# Designing a minibinder for carboxymuconolactone decarboxylase

The binder covers a mostly helical surface of bacterial carboxymuconolactone decarboxylase, where nonpolar and aromatic side chains lie among charged and polar ones. The starting design, 89 residues long, lays three helices against it. Every structure and binding effect described here is a computed prediction, with no measurement behind it.

Target sequence: MEKENRLERGYKKLQEIDGKAGEEVKNSLSDICPDLVKYMIEYSFGDIYSRNGLDLFSPDLVKFIVYGQADIMTRNNLSKNYRKIATIAALTALGNAKPQLKFHIGAGLNIGVTADEIKEIMLLMTVYSGFPSAINGVNALKEVLDERK

Starting binder sequence: GYSDEEILKEIHDENKITFDYLIDNGLIDKVKGEQIPERLSEVIEIVIKLKREGRIEDKEKFLNKFAEFVKTGDLTEEGFYKFLDKVLQ

Folding the sequences together gives this model.
């Protein structure tokens, strides 16, 4: 079964249906979050991470990885706890990154995000991502907790 | 907030997980998959320093050369030191 980042697919589908709609989304975001528009332009190779024919070792992919990790992950406008919560939610919704999800669940517990808070994230995912993603998230949490006994 | 040291450690640990997954699934050569996370950590530290110093053109030039190096270069520690000597002159 193919899996896709639903947020990225949503933006791409809007662009494919109506190029004018894609421009309107870009323009509406520029007033509220100009840094996001800047990164959308710089990292418009989001499709590079899509399935189908991606060459992992291409120079463009290497540059994308280093720019993302050096430029985005060094930002501090989101507190450690809020950033970790957002990361766990995003990986749960993606549904195809269980090792990374378990890594970040463990990292969250280490900085004081509680198991109850992570359970609340998984409940929220039933609304925004559906039950299969949420169940996979609960199973990842259970595995991390079992490994820490 | 996170310090650069904390961010670098988290990046490295997650890259190791990602590349171990790629190795285990036959998506990357094992030797290369073990080397790339180490070289990425070293490169990301350099890139963060150049960004913090405001040297954006130097950062971009360095990154472009590293991107080509990953494709064809010797990813061993010795090969990477030679790359750095050549590029940072």

Each trial changes the working design, the best binder so far, and is judged against it. Residues belong to the binder unless marked as the target's.

## Trial 1

Q: What does Y2→L/K51→R/R52→L do?

A: It underperforms in silico and is dropped. Y2, in the opening loop, packs against target K80 and R83, while K51 in helix 2 hydrogen-bonds to target T74 and the backbone of target D71. R52 only grazes the target. Disturbing Y2 or K51 may be costly, but the variant has no reliable placement to inspect.

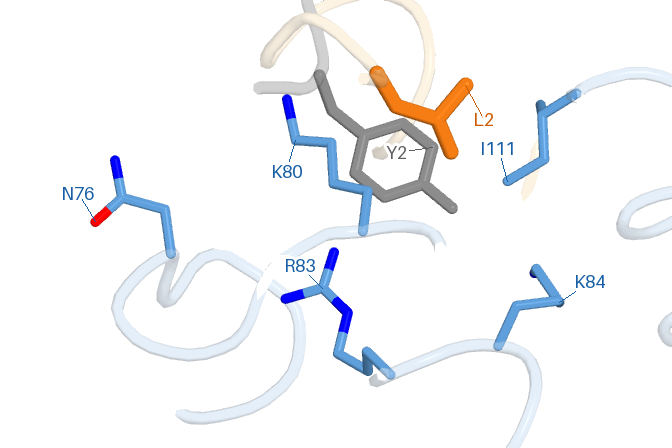
Y2→L near target N76, K80 and R83, with the old side chain gray, the new one orange and target residues blue. Throughout, dashed lines are the polar contacts of just the one model drawn; the discussion ignores those that don't recur across predictions.

## Trial 2

Q: How does E10→Q/E14→S/A67→Y fare?

A: The variant underperforms in silico. In helix 1, E10 forms a salt bridge with target K84, and E14 hydrogen-bonds to target H104. In helix 3, A67 nestles against target P59, V62 and K63. Lost charges or crowding by tyrosine could be responsible, though the new binding arrangement is too uncertain to say.

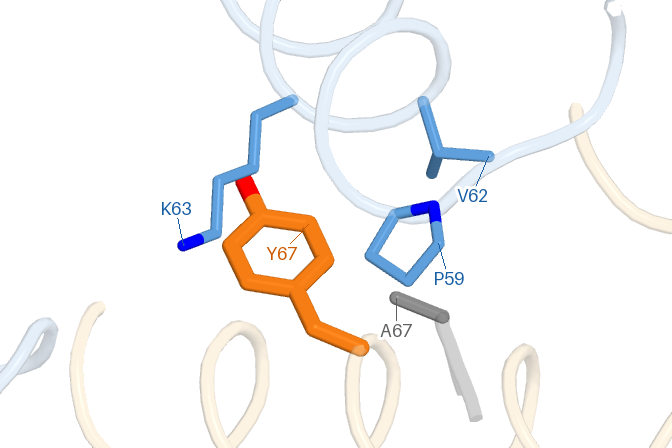
A67→Y beside target P59, V62 and K63.

## Trial 3

Q: What comes of K59→A/N64→F/A67→L in helix 3?

A: These changes underperform in silico. Alanine cannot keep K59's salt bridge to target D71, nor phenylalanine N64's hydrogen bond to target K63. Position 67 again grows, perhaps beyond the available room. Without a trustworthy model of the complex, these remain guesses.

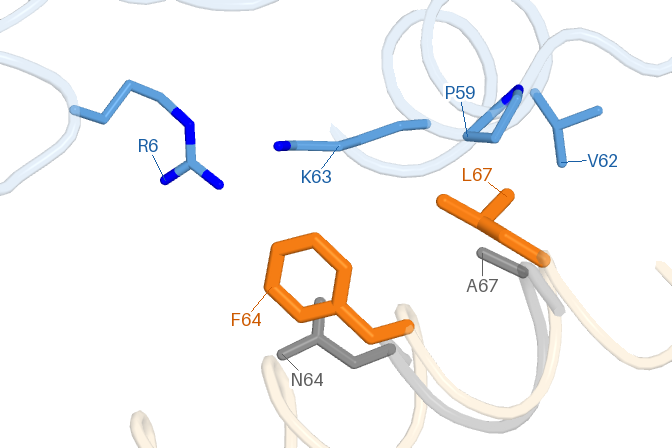
A67→L/N64→F near target P59, V62 and K63.

## Trial 4

Q: What happens with E10→Q/N15→Y/E60→P?

A: It underperforms in silico by a wide margin. The changes neutralize the partner of target K84, replace N15's small amide, which hydrogen-bonds to target Q69, and put proline in helix 3, where E60 brushes target Y67. Proline could distort that helix, but no dependable bound structure emerges.

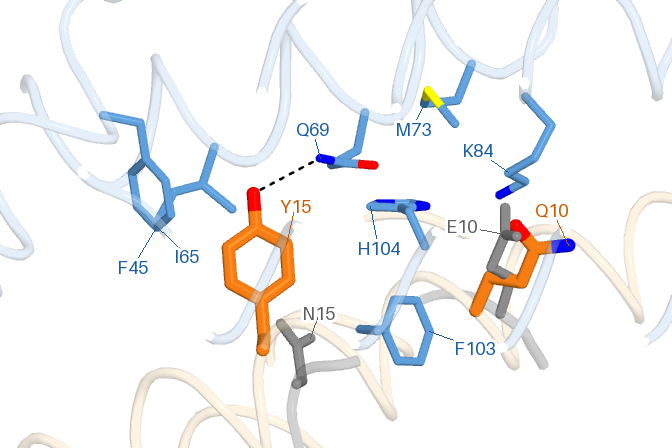
E10→Q/N15→Y near target Q69, K84 and F103.

## Trial 5

Q: What is the effect of F19→Y in helix 1?

A: It performs about the same in silico, so F19 stays. Neither ring touches the target consistently, which may be why the hydroxyl matters little. New packing of I28 against target L56 and V70 against target F57 brings no clear benefit.

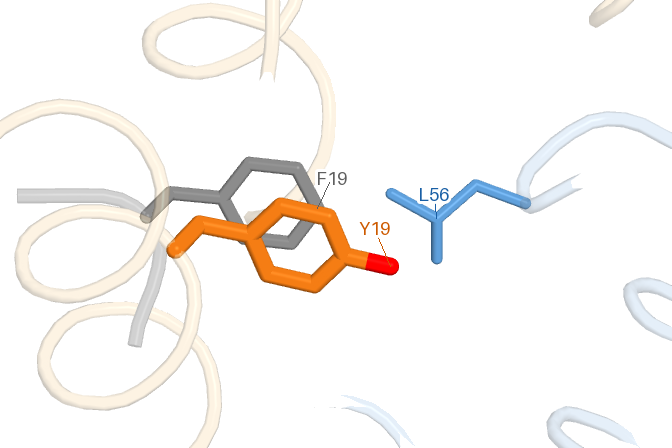
F19→Y near target L56.

## Trial 6

Q: How does L27→K/I36→F/K59→Y compare?

A: It outperforms in silico and becomes the working design. In helix 2, F36 keeps isoleucine's contact with target F57 and also reaches target V62. Y59 trades the salt bridge to target D71 for a hydrogen bond and packing, while loop residue K27 just brushes target L56. Broader aromatic coverage plausibly helps, despite some packing lost at E14 and V47, but no single change can claim the gain.

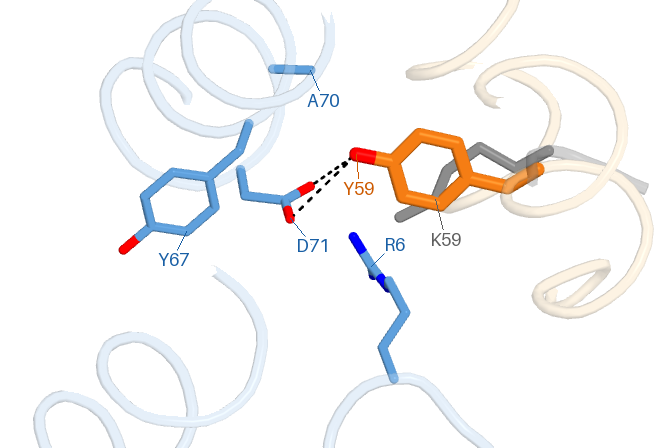
K59→Y beside target Y67, A70 and D71.

## Trial 7

Q: What does L63→V do in helix 3?

A: Valine outperforms leucine in silico and is carried forward. It retains packing against target K63 and V66 and adds target Y67. Elsewhere, K51 regains a hydrogen bond to the backbone of target D71, while N64 loses its bond to target K63. The shorter side chain may let the helix settle more comfortably.

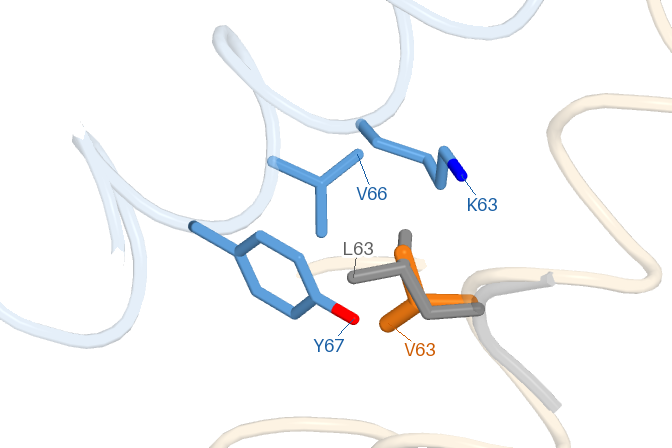
L63→V against target K63, V66 and Y67.

## Trial 8

Q: What follows from E14→F/L40→T/V43→Y?

A: The variant heavily underperforms in silico. F14 packs against target Q100, F103 and H104 but cannot keep glutamate's hydrogen bond to that histidine. In helix 2, T40 gives up leucine's packing on target I65, and Y43, like valine, packs only on target V66. The lost bond and weaker nonpolar cover could both contribute.

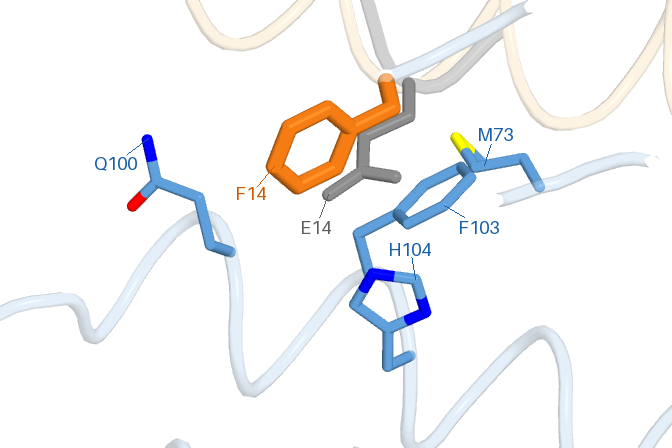
E14→F beside target Q100, F103 and H104.

## Trial 9

Q: Where does Y2→E/E14→H/Y59→N lead?

A: It underperforms badly in silico. E2 gains a salt bridge to target R83 but loses the backbone hydrogen bond to target N76. H14 still bonds to target H104, yet leaves target F103. N59 loses tyrosine's hold on target D71 and scarcely reaches target Y67. One new charge pair apparently cannot offset these losses.

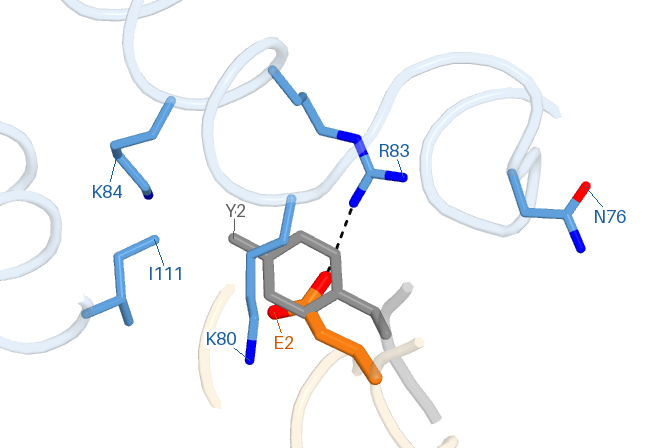
Y2→E near target N76, K80 and R83.

## Trial 10

Q: What is the result of Y2→F/I7→F/V43→I?

A: Together they underperform in silico. F2 still packs on target K80 but loses target N76 and R83. F7 adds target M73 to isoleucine's contact with target T74, while I43 stays on target V66. E6 loses its salt bridge to target K80, and I11 its packing on target Q69 and M73, suggesting that helix 1 shifts.

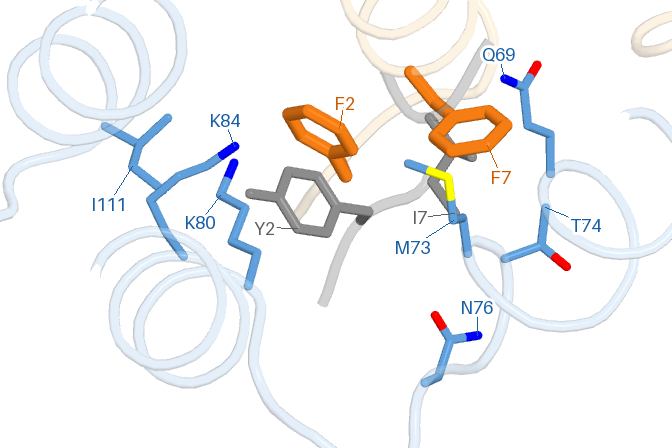
Y2→F/I7→F near target M73, T74 and K80.

## Trial 11

Q: How does E10→L perform alone?

A: Leucine underperforms glutamate in silico. It preserves packing against target F103 but forfeits the salt bridge to target K84, and a few distant contacts also slip. This position seems to need a negative charge as well as a side chain that can lie against the ring.

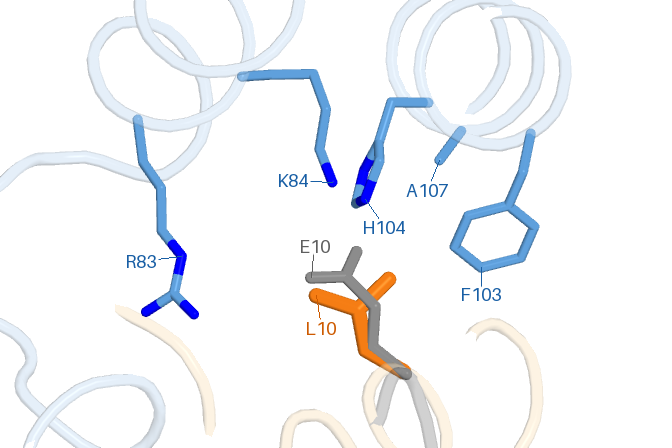
E10→L near target K84 and F103.

## Trial 12

Q: What about E10→L/N15→Q/N64→K?

A: This combination underperforms sharply in silico. L10 again lacks the bridge to target K84, and the longer Q15 loses asparagine's hydrogen bond to target Q69. Position 64 stays marginal, grazing target K63. The drop exceeds that of E10→L alone, perhaps because of amide length at 15 or like charges meeting at 64.

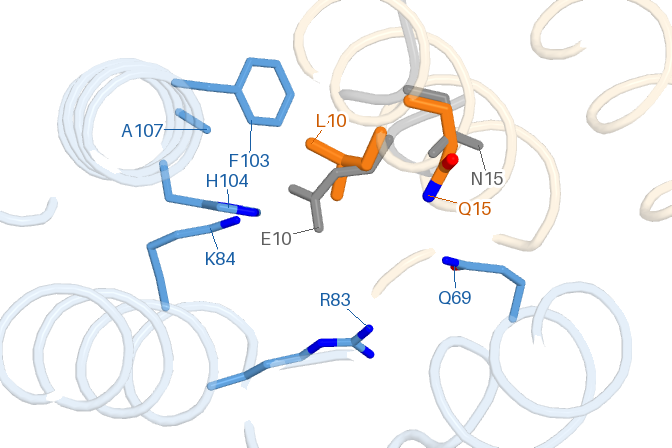
E10→L/N15→Q near target Q69, K84 and F103.

## Trial 13

Q: What does Y2→V/I11→F/E14→D bring?

A: In silico, it underperforms by a long way. V2 trades target N76 and R83 for target I111 and a backbone bond to target K80. F11 adds target I72 to isoleucine's partners, target Q69 and M73. D14 hydrogen-bonds to target Q100 and H104 but leaves target F103, and E6 loses its salt bridge. The new contacts may reflect a displaced helix 1 more than a better fit.

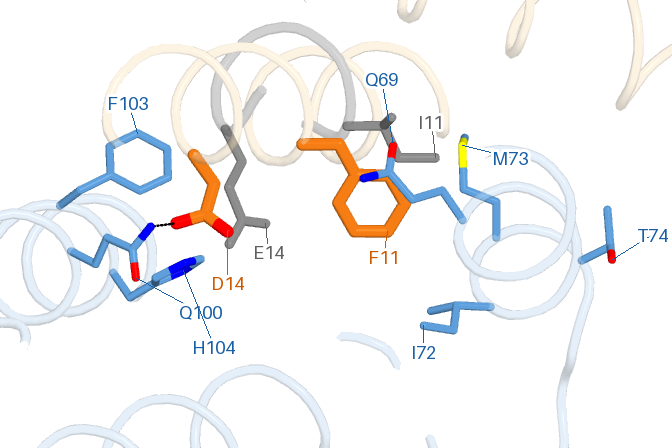
E14→D/I11→F near target Q69, M73, Q100 and H104.

## Trial 14

Q: How does I17→V/Y21→W/I44→Y turn out?

A: It outperforms the working design in silico and replaces it. In helix 1, V17 stays against target P99 and F103, and W21 against target P99. In helix 2, Y44 keeps isoleucine's packing on target V66 and Q69, adds target A70 and hydrogen-bonds to target Q69. Although V43 and V47 lose packing, tyrosine seems well suited to this partly polar patch. Its share of the gain is untested.

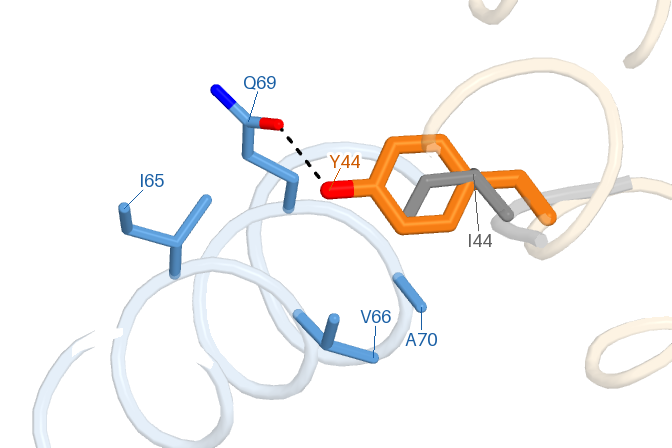
I44→Y against target V66, Q69 and A70.

## Trial 15

Q: What does Y59→F change?

A: Phenylalanine underperforms tyrosine in silico. The ring still packs on target Y67 and picks up target A70, but both the hydrogen bond and the packing with target D71 disappear. Since only the hydroxyl differs, its bond to that aspartate is probably valuable.

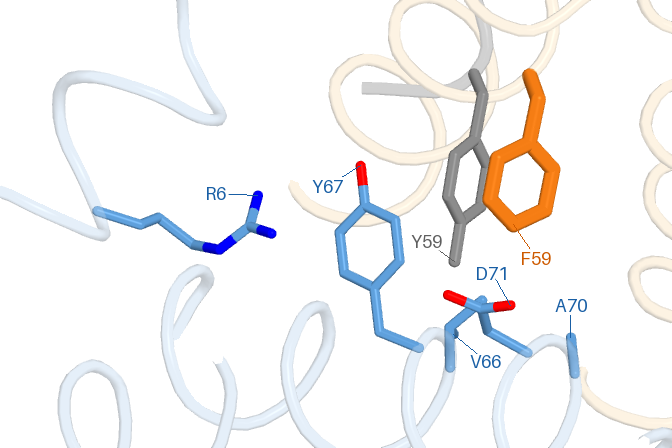
Y59→F near target Y67, A70 and D71.

## Trial 16

Q: What happens under E10→K/K32→M/F36→M?

A: The variant underperforms severely in silico, with no credible bound position. K10 would face the like charge of target K84. In helix 2, the methionines replace K32, which lies on target F57, and F36, which spans target F57, V62 and I65. Repulsion and the missing ring are both plausible causes.

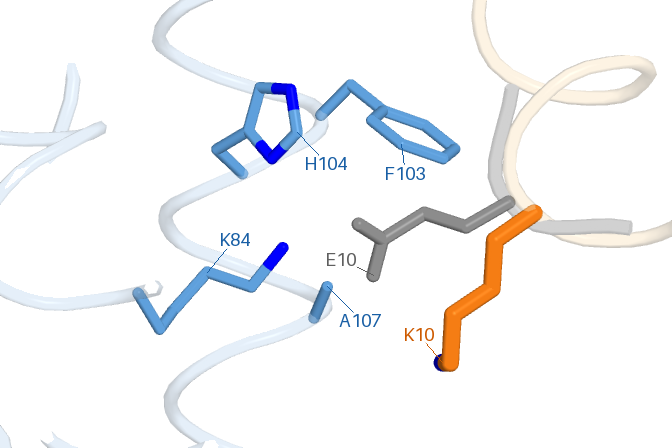
E10→K near target K84 and F103.

## Trial 17

Q: How does I7→Y fare in helix 1?

A: It greatly underperforms in silico. Tyrosine packs on target M73 instead of target T74. Y2 loses target N76 and R83, and I11 loses target M73. As with phenylalanine here, a ring appears to unseat its neighbors.

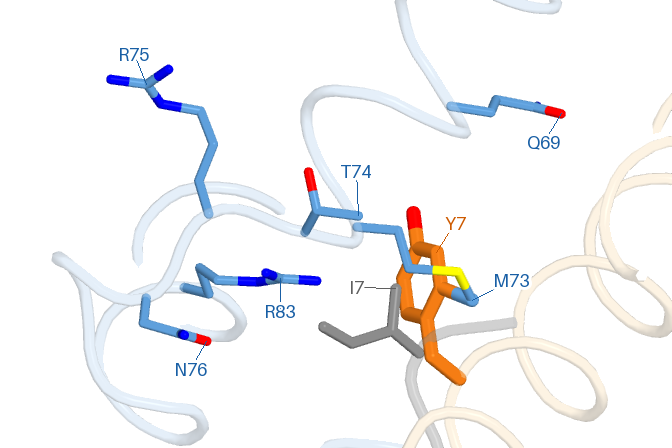
I7→Y beside target M73 and T74.

## Trial 18

Q: What results from G1→S/D13→P/F19→M?

A: This set underperforms steeply in silico. S1 loses glycine's faint touch on target N76 and K80, P13 packs on target F103 as aspartate does, and M19 grazes target F57. These small differences do not explain the drop, though proline may disrupt helix 1.

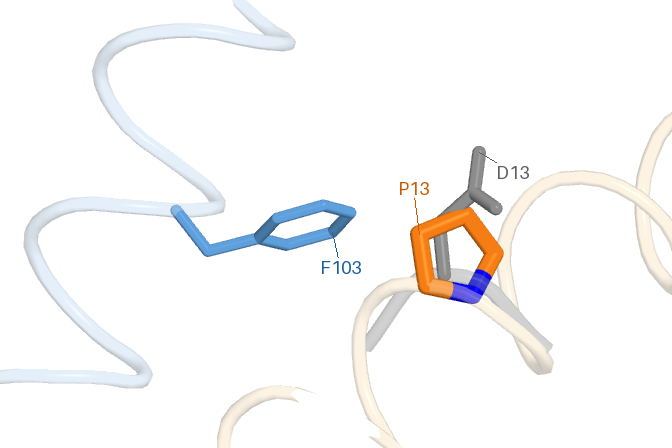
D13→P beside target F103.

## The best design

The design from trial 14 carries I17→V/Y21→W/L27→K/I36→F/I44→Y/K59→Y/L63→V. It far outperforms the starting binder in silico, and its interface is predicted with confidence.

Final binder sequence: GYSDEEILKEIHDENKVTFDWLIDNGKIDKVKGEQFPERLSEVYEIVIKLKREGRIEDYEKFVNKFAEFVKTGDLTEEGFYKFLDKVLQ

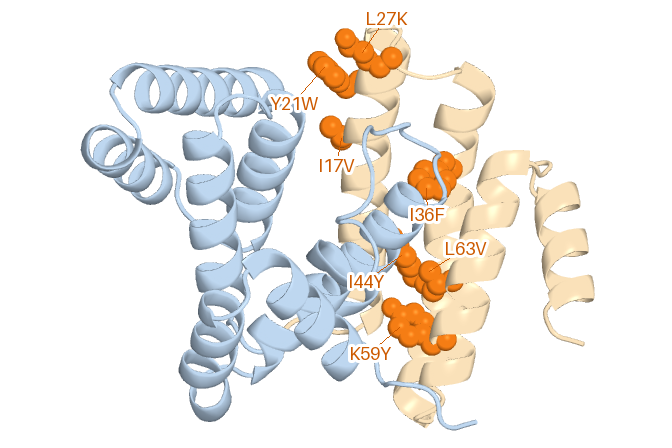
The final complex, with the target pale blue, the binder pale orange and the changed side chains as orange spheres.

## What this target wants

Along helix 1, the predictions favor glutamate at 10 for target K84 and compact isoleucine at 7 for target T74. They also support keeping Y2 by target K80 and R83, E14 by target F103 and H104, and N15 by target Q69, although these were only changed in combinations.

In helices 2 and 3, the predictions favor rings matched to their surroundings: phenylalanine at 36 on the nonpolar patch of target F57, V62 and I65, and tyrosines at 44 and 59, whose hydroxyls reach target Q69 and D71. Of these, only 59 was tested alone. Valine is preferred to leucine at 63, and small alanine appears to suit 67.

The predictions discourage rings at 7, removing the charge at 10 or the hydroxyl at 59, and, less directly, proline within helices. Extra contacts are no guarantee of stronger predicted binding, especially when they displace established ones.